Scientist: What surface does this nanobody cover on its target, an OmpR/PhoB-type domain-containing protein from a Chloroflexota bacterium?

The target sequence is: MAKRKTPQTRRKRKAKRLQAGGISLDLENRCVTKGKVTVRLTPKECALLQTFMKNGGAVLTRKFLMKEVWDTDWTEDTRTLDVHVRWLREKIEDNPSKPVYLRTVRGVGYRFEVPG

The starting nanobody is: QVQLAESGGGLVQPGGSLRLSCSASGGDFDGMDFGWYRQAPGKQRELVASIAIARLGETNYADSVKGRFTISRDNVEKRVYLEMNNLKPEDTAVYYCNAISREGEYWGQGTQVTVSS

Folding the sequences together gives this model.
Amino acid sequence: MAKRKTPQTRRKRKAKRLQAGGISLDLENRCVTKGKVTVRLTPKECALLQTFMKNGGAVLTRKFLMKEVWDTDWTEDTRTLDVHVRWLREKIEDNPSKPVYLRTVRGVGYRFEVPG
Amino acid sequence: QVQLAESGGGLVQPGGSLRLSCSASGGDFDGMDFGWYRQAPGKQRELVASIAIARLGETNYADSVKGRFTISRDNVEKRVYLEMNNLKPEDTAVYYCNAISREGEYWGQGTQVTVSS
């Protein structure tokens, strides 16, 4: 059996996590760890955080986020996005009212940043 | 299983008032973000008003209803209200209660509001 030499075993262990600035997102178990605290995410929260972390530093428009996470081109109502961003902030920000990771870009959308 | 049921719709004259009620069951009411939507014939559904989870309670309104409509929540009775004053014919629509929870998004079946002289 040649499984020990296959890249699949190593790739499988590494492909299930994203890390940035002290935040670790486990895609397989849909949980986020910050410091020593681990909390579960709903499927939409996980997909949204994944989208932000994969695009760290980029300003993501409301239209882009609605399409990427909710698979919809209908952007006259983006309330569910704003609600889910608020819920993510409760889980990853020290102060959700003054976010340092998941920032609002007024009139455009949101941006994920590593605080520094 | 979250279930939403609207009531309080009906026929009213221009300038009149109605109060819509939405009962919510089967979930964590305090953790739900509620909205009232409306859909007139031949138009897309639009957000009219929203109210944040119980702890926050922040409200938002469409420009077309500001000063005339008020959204509120009763966290003891598990109800969300839309107080509609100074009603106009353009407010005629089916009004839907919506809830966004961490488990999903839910809709009621709607209640008809008709504003006609």

Colleague: A mostly helical patch, where the target's charged Arg79, Arg86 and Glu90 accompany hydrophobic Val83 and Trp87, with Thr42 and Asp77 in loops. Numbering is sequential along each chain, not by an antibody scheme. Every structure and binding outcome here is computed, not measured.

Scientist: Say we mutate the binder's Phe34 to Tyr, Leu56 to Phe and Arg102 to Lys. Phe34 in CDR1 grazes target Arg79, Leu56 in CDR2 grazes Arg86, and Arg102 in CDR3 rests against Thr42 and Trp87, near Lys91. Gain, loss or no real change?

Colleague: A predicted loss, so the starting design remains the parent sequence, the best so far. The variant has no reliable pose, so contacts cannot explain why.

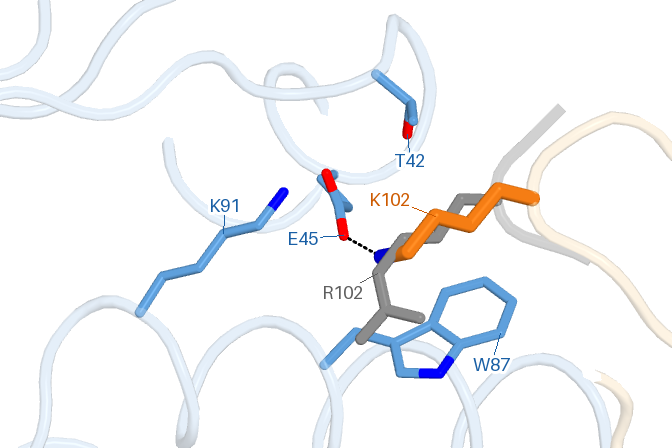
Binder Arg102 to Lys, with the old side chain gray, the new one orange, and target Thr42, Glu45, Trp87 and Lys91 blue. In every panel, a dashed line is a polar contact in that particular model; a bond that most other predictions lack is treated as absent in the text.

Scientist: I'm tempted to skip Phe34 to Met with Ser101 to Ala. These binder residues only brush target Arg79 and Trp87, respectively. Would I miss a better binder?

Colleague: Yes, it is predicted to bind better, and it becomes the parent sequence. Met34 makes a backbone hydrogen bond to Arg79, while Ala101 still only brushes Trp87. Flexible methionine may let the backbone settle, but neither mutation is tested alone.

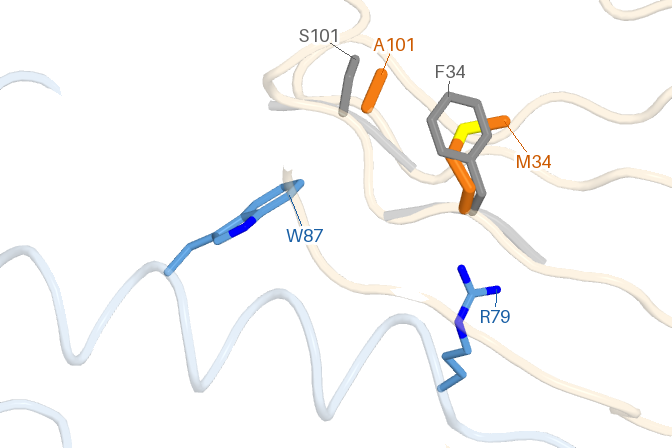
Binder Phe34 to Met and Ser101 to Ala, with target Arg79 and Trp87.

Scientist: Binder Asp33 forms salt bridges with target Arg79 and Arg86, while Gly35 skims Arg79 and Ser50 lies against it. Is binding diminished by Asp33 to Tyr, Gly35 to Ala and Ser50 to Thr?

Colleague: Yes, predicted binding is diminished. Tyr33 lies against target Val83, Arg86 and Trp87, and Ala35 and Thr50 against Arg79, but both salt bridges disappear and binder Arg102 leaves Thr42. Added packing probably cannot replace the charge pairing.

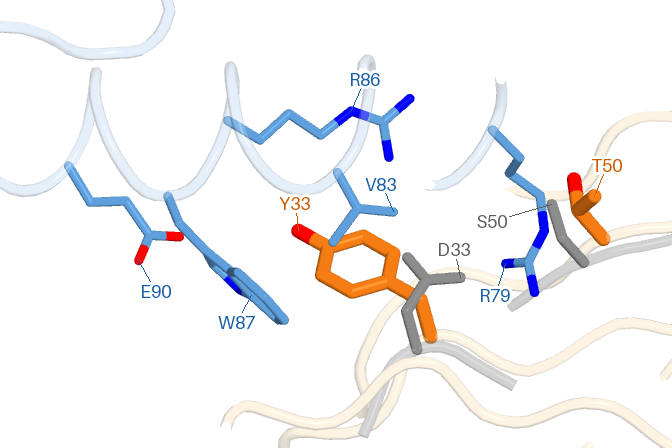
Binder Asp33 to Tyr and Ser50 to Thr, with target Arg79, Val83, Arg86 and Trp87.

Scientist: Binder Gly31, in CDR1, just reaches target Trp87. Does Gly31 to Leu, combined with Asp33 to Tyr and Gly35 to Ala, leave binding unchanged?

Colleague: No, predicted binding falls sharply, with no dependable pose. Removing the acid that pairs with two target arginines is a plausible contributor.

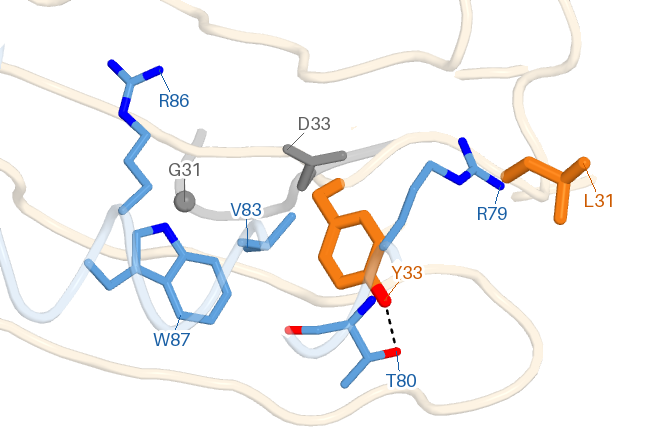
Binder Asp33 to Tyr and Gly31 to Leu, with target Arg79, Val83, Arg86 and Trp87.

Scientist: Does Gly31 to Ser, with Met34 to Tyr and Arg55 to His, make a better binder than the parent sequence? Met34 has that backbone bond, and Arg55 in CDR2 forms a salt bridge with target Glu90.

Colleague: No, it is predicted to be a far poorer binder and cannot be placed with confidence. Histidine, shorter and mostly neutral, would probably give up the bridge, though the other mutations may also matter.

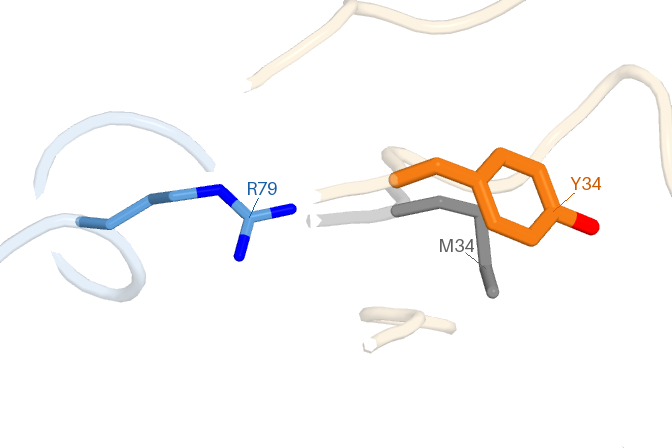
Binder Met34 to Tyr, with target Arg79.

Scientist: Take the binder's Leu56 to Ile, Ile100 to Phe and Arg102 to Leu. Leu56 skims target Arg86 and Glu90, Ile100 in CDR3 nestles against Arg79, Thr80 and Val83, and Arg102 covers Thr42 and Trp87. Stronger or weaker?

Colleague: Much weaker in the prediction. Without a trustworthy pose, I can only suggest that phenylalanine fits poorly where isoleucine sat, or that leucine lacks arginine's reach.

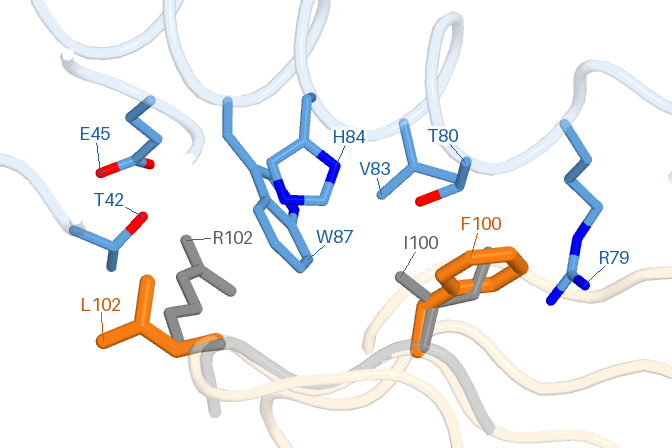
Binder Ile100 to Phe and Arg102 to Leu, overlaid on the parent's pose, with target Thr42, Arg79, Thr80, Val83 and Trp87.

Scientist: Suppose we put Gly35 to Ala, Ile53 to Asp and Leu56 to Tyr into the binder. The old residues make only glancing contacts: Gly35 with target Arg79, Ile53 with Trp87, and Leu56 with Arg86 and Glu90. Gain, loss or no real change?

Colleague: A large predicted gain, making this the parent sequence. Tyr56 lies against Arg86 and Glu90 and hydrogen bonds to Glu90, Ala35 presses on Arg79, and Asp53 stays peripheral. Binder Met34 loses its bond to Arg79, and Ser50 its packing there. Tyrosine plausibly suits this spot by offering a ring to the arginine and a hydroxyl to the glutamate, though the trial cannot apportion credit.

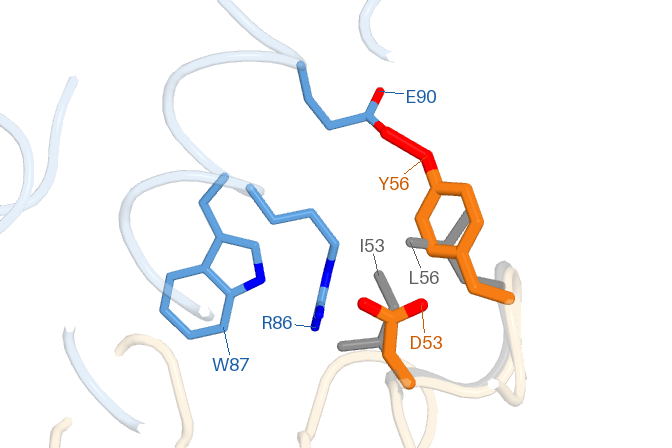
Binder Leu56 to Tyr and Ile53 to Asp, with target Arg86, Trp87 and Glu90.

Scientist: I'm inclined to drop Met34 to Phe, Ala35 to Gly and Tyr56 to Leu. Binder Met34 now only grazes target Arg79, and the others make the contacts you just described. Would I lose a better binder?

Colleague: No, drop it; predicted binding declines. Phe34 gains a backbone bond to Arg79 and binder Ser50 packs there again, but Gly35 hardly reaches it and Asp33 loses that salt bridge. Leu56 keeps Arg86 but not Glu90. This suggests that Ala35, Tyr56 or both are useful.

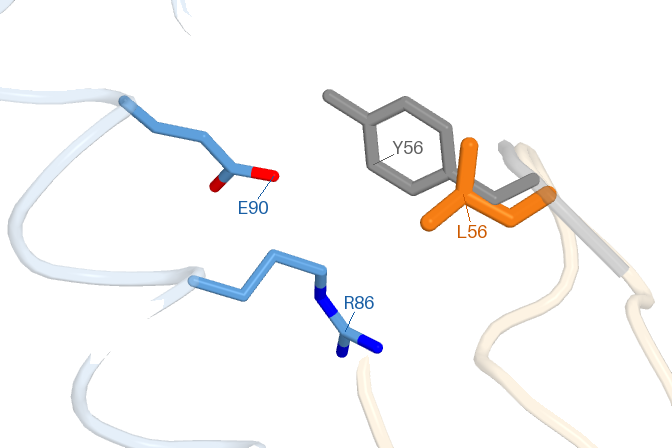
Binder Tyr56 to Leu, with target Arg86 and Glu90.

Scientist: Is binding reduced by Asp33 to Asn, Ile100 to Thr and Ala101 to Val? Binder Asp33 bridges both target arginines, and Ile100 now also meets target Trp87, which Ala101 brushes.

Colleague: Yes, greatly reduced in the prediction, and no convincing pose emerges. Asparagine removes a charge and threonine makes a hydrophobic contact more polar, so either could be costly.

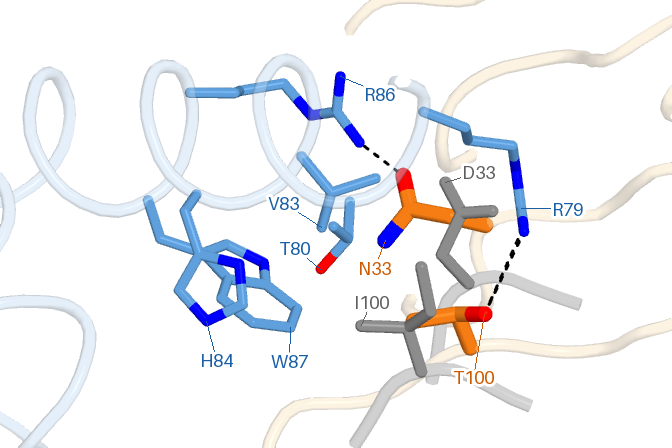
Binder Asp33 to Asn and Ile100 to Thr, with target Arg79, Thr80, Val83, Arg86 and Trp87.

Scientist: Binder Ser50 now only skims target Arg79. Does Ser50 to Leu, with Ile100 to Val and Ala101 to Asn at those same CDR3 sites, leave binding unchanged?

Colleague: No, computed binding drops steeply, and the pose is uncertain. Leucine might crowd Arg79, and valine might underfill isoleucine's space.

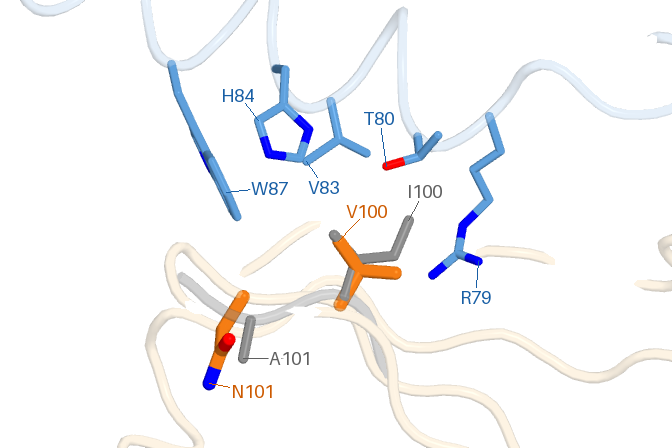
Binder Ile100 to Val and Ala101 to Asn, overlaid on the parent's pose, with target Arg79, Thr80, Val83 and Trp87.

Scientist: Is the binder with Tyr56 to Trp and Ala101 to Glu better than the parent sequence? Tyr56 engages target Arg86 and Glu90, while Ala101 is at the edge of Trp87.

Colleague: No, it is modelled as poorer. Trp56 keeps tyrosine's contacts and adds target Pro96, and binder Glu58 gains a salt bridge to Arg86. However, binder Arg55 loses its bridge to Glu90, and Arg102 approaches the target's positive Lys91. Those costs may outweigh the additions.

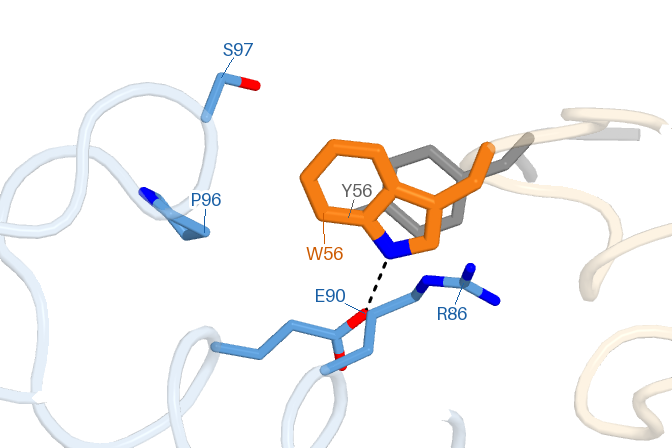
Binder Tyr56 to Trp, with target Arg86, Glu90, Pro96 and Ser97.

Scientist: Consider the binder's Asp33 to Ser and Tyr56 to Arg, replacing two residues that both contact target Arg86. Stronger or weaker?

Colleague: Weaker, by prediction. Ser33 hydrogen bonds to target Arg79 and touches Val83, but forms no salt bridges. Arg56 pairs with Glu90 yet sits against Arg86. That target arginine loses an acidic partner and gains a positive neighbour, which is probably unfavorable.

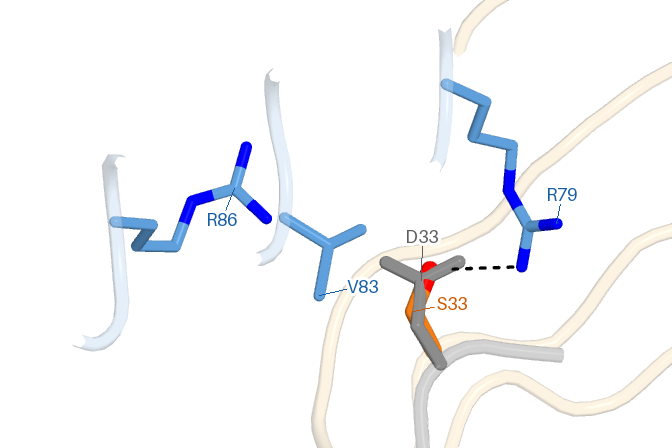
Binder Asp33 to Ser, with target Arg79, Val83 and Arg86.

Scientist: Say we introduce Ala35 to Lys, Arg55 to Ser and Tyr56 to Phe. Binder Ala35 sits against target Arg79, and the other two bond to Glu90. Gain, loss or no real change?

Colleague: A large predicted loss, without a reliable pose. Presumably both bonds to Glu90 go, while lysine brings bulk and positive charge beside Arg79.

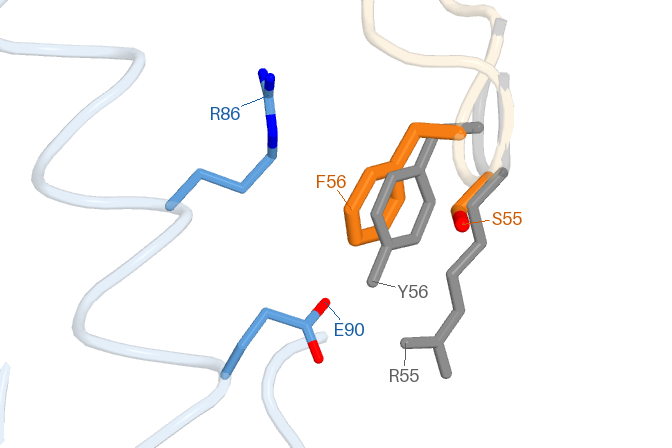
Binder Tyr56 to Phe and Arg55 to Ser, overlaid on the parent's pose, with target Arg86 and Glu90.

Scientist: I'm tempted to omit Gly31 to Gln with Ala101 to Gly. Both binder residues scarcely contact target Trp87. Would I overlook a better binder?

Colleague: No, binding is expected to decline. Both new residues remain marginal, but binder Ile100 loses its packing against Trp87. Glycine at 101 may loosen CDR3.

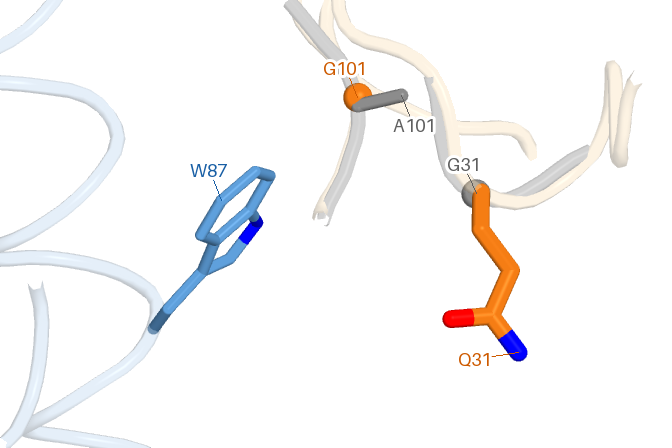
Binder Gly31 to Gln and Ala101 to Gly, with target Trp87.

Scientist: Binder Arg102 rests on target Thr42 and Trp87 and, in this parent sequence, pairs with Glu45. Is binding diminished by Arg102 to Lys, with Gly31 to Ser and Ala101 to Gly?

Colleague: Yes, modelled binding is diminished. Lys102 keeps those contacts but nears target Lys91. Binder Tyr56 slips off Arg86, and Ile100 again off Trp87. That repetition points toward Gly101, although position 31 changes in both trials too.

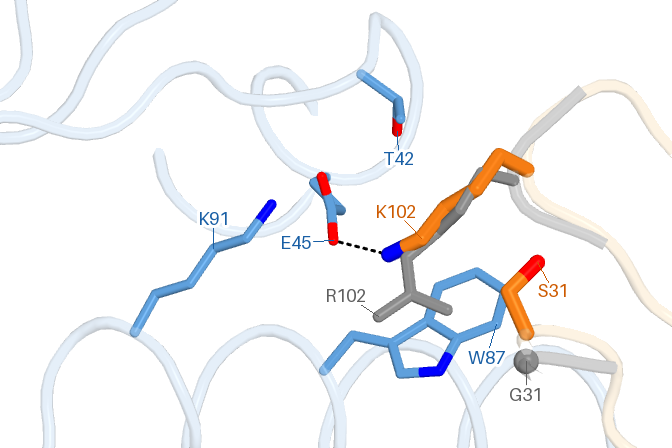
Binder Arg102 to Lys and Gly31 to Ser, with target Thr42, Glu45, Trp87 and Lys91.

Scientist: Do the binder mutations Asp33 to Val, Asp53 to Glu and Ile100 to Thr leave binding unchanged? Asp33 and Ile100 both contact target Arg79 and Val83, while Asp53 grazes Trp87.

Colleague: No, predicted binding goes far down. There is no credible pose to inspect, but lost charge pairing and poorer hydrophobic packing are again likely causes.

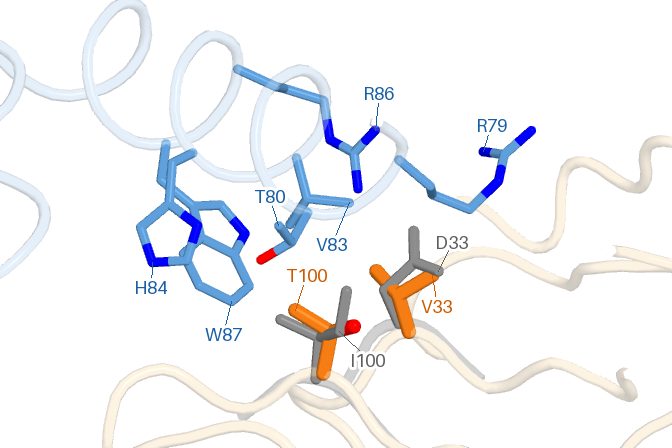
Binder Ile100 to Thr and Asp33 to Val, with target Arg79, Thr80, Val83, Arg86 and Trp87.

Scientist: Which design is best overall?

Colleague: The one carrying Phe34 to Met, Gly35 to Ala, Ile53 to Asp, Leu56 to Tyr and Ser101 to Ala. It is predicted to bind far better than the start, with moderate confidence in the modelled interface.

Its sequence is: QVQLAESGGGLVQPGGSLRLSCSASGGDFDGMDMAWYRQAPGKQRELVASIADARYGETNYADSVKGRFTISRDNVEKRVYLEMNNLKPEDTAVYYCNAIAREGEYWGQGTQVTVSS

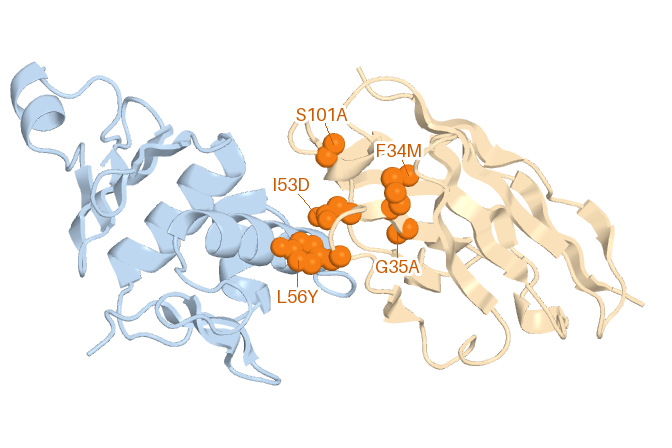
The whole final complex, with the target pale blue, the binder pale orange, and side chains that differ from the start as orange spheres.

Scientist: So what does this target want from a binder?

Colleague: Mutations always come in groups here, so individual preferences are inferences. The predictions favor aspartate at binder position 33, pairing with target Arg79 and Arg86, and isoleucine at 100, against Arg79, Thr80, Val83 and Trp87. A small Ala35 helps enclose Arg79, alongside the binder's Tyr37, Leu47 and Asn98, which no trial varies.

They also favor binder Arg55 and Tyr56, giving target Glu90 a positive partner and a hydrogen bond, and a long Arg102 reaching target Thr42, Glu45 and Trp87. They argue against removing the charge at 33, changing the size or polarity of 100, placing glycine at 101, or adding positive side chains beside the target's arginines.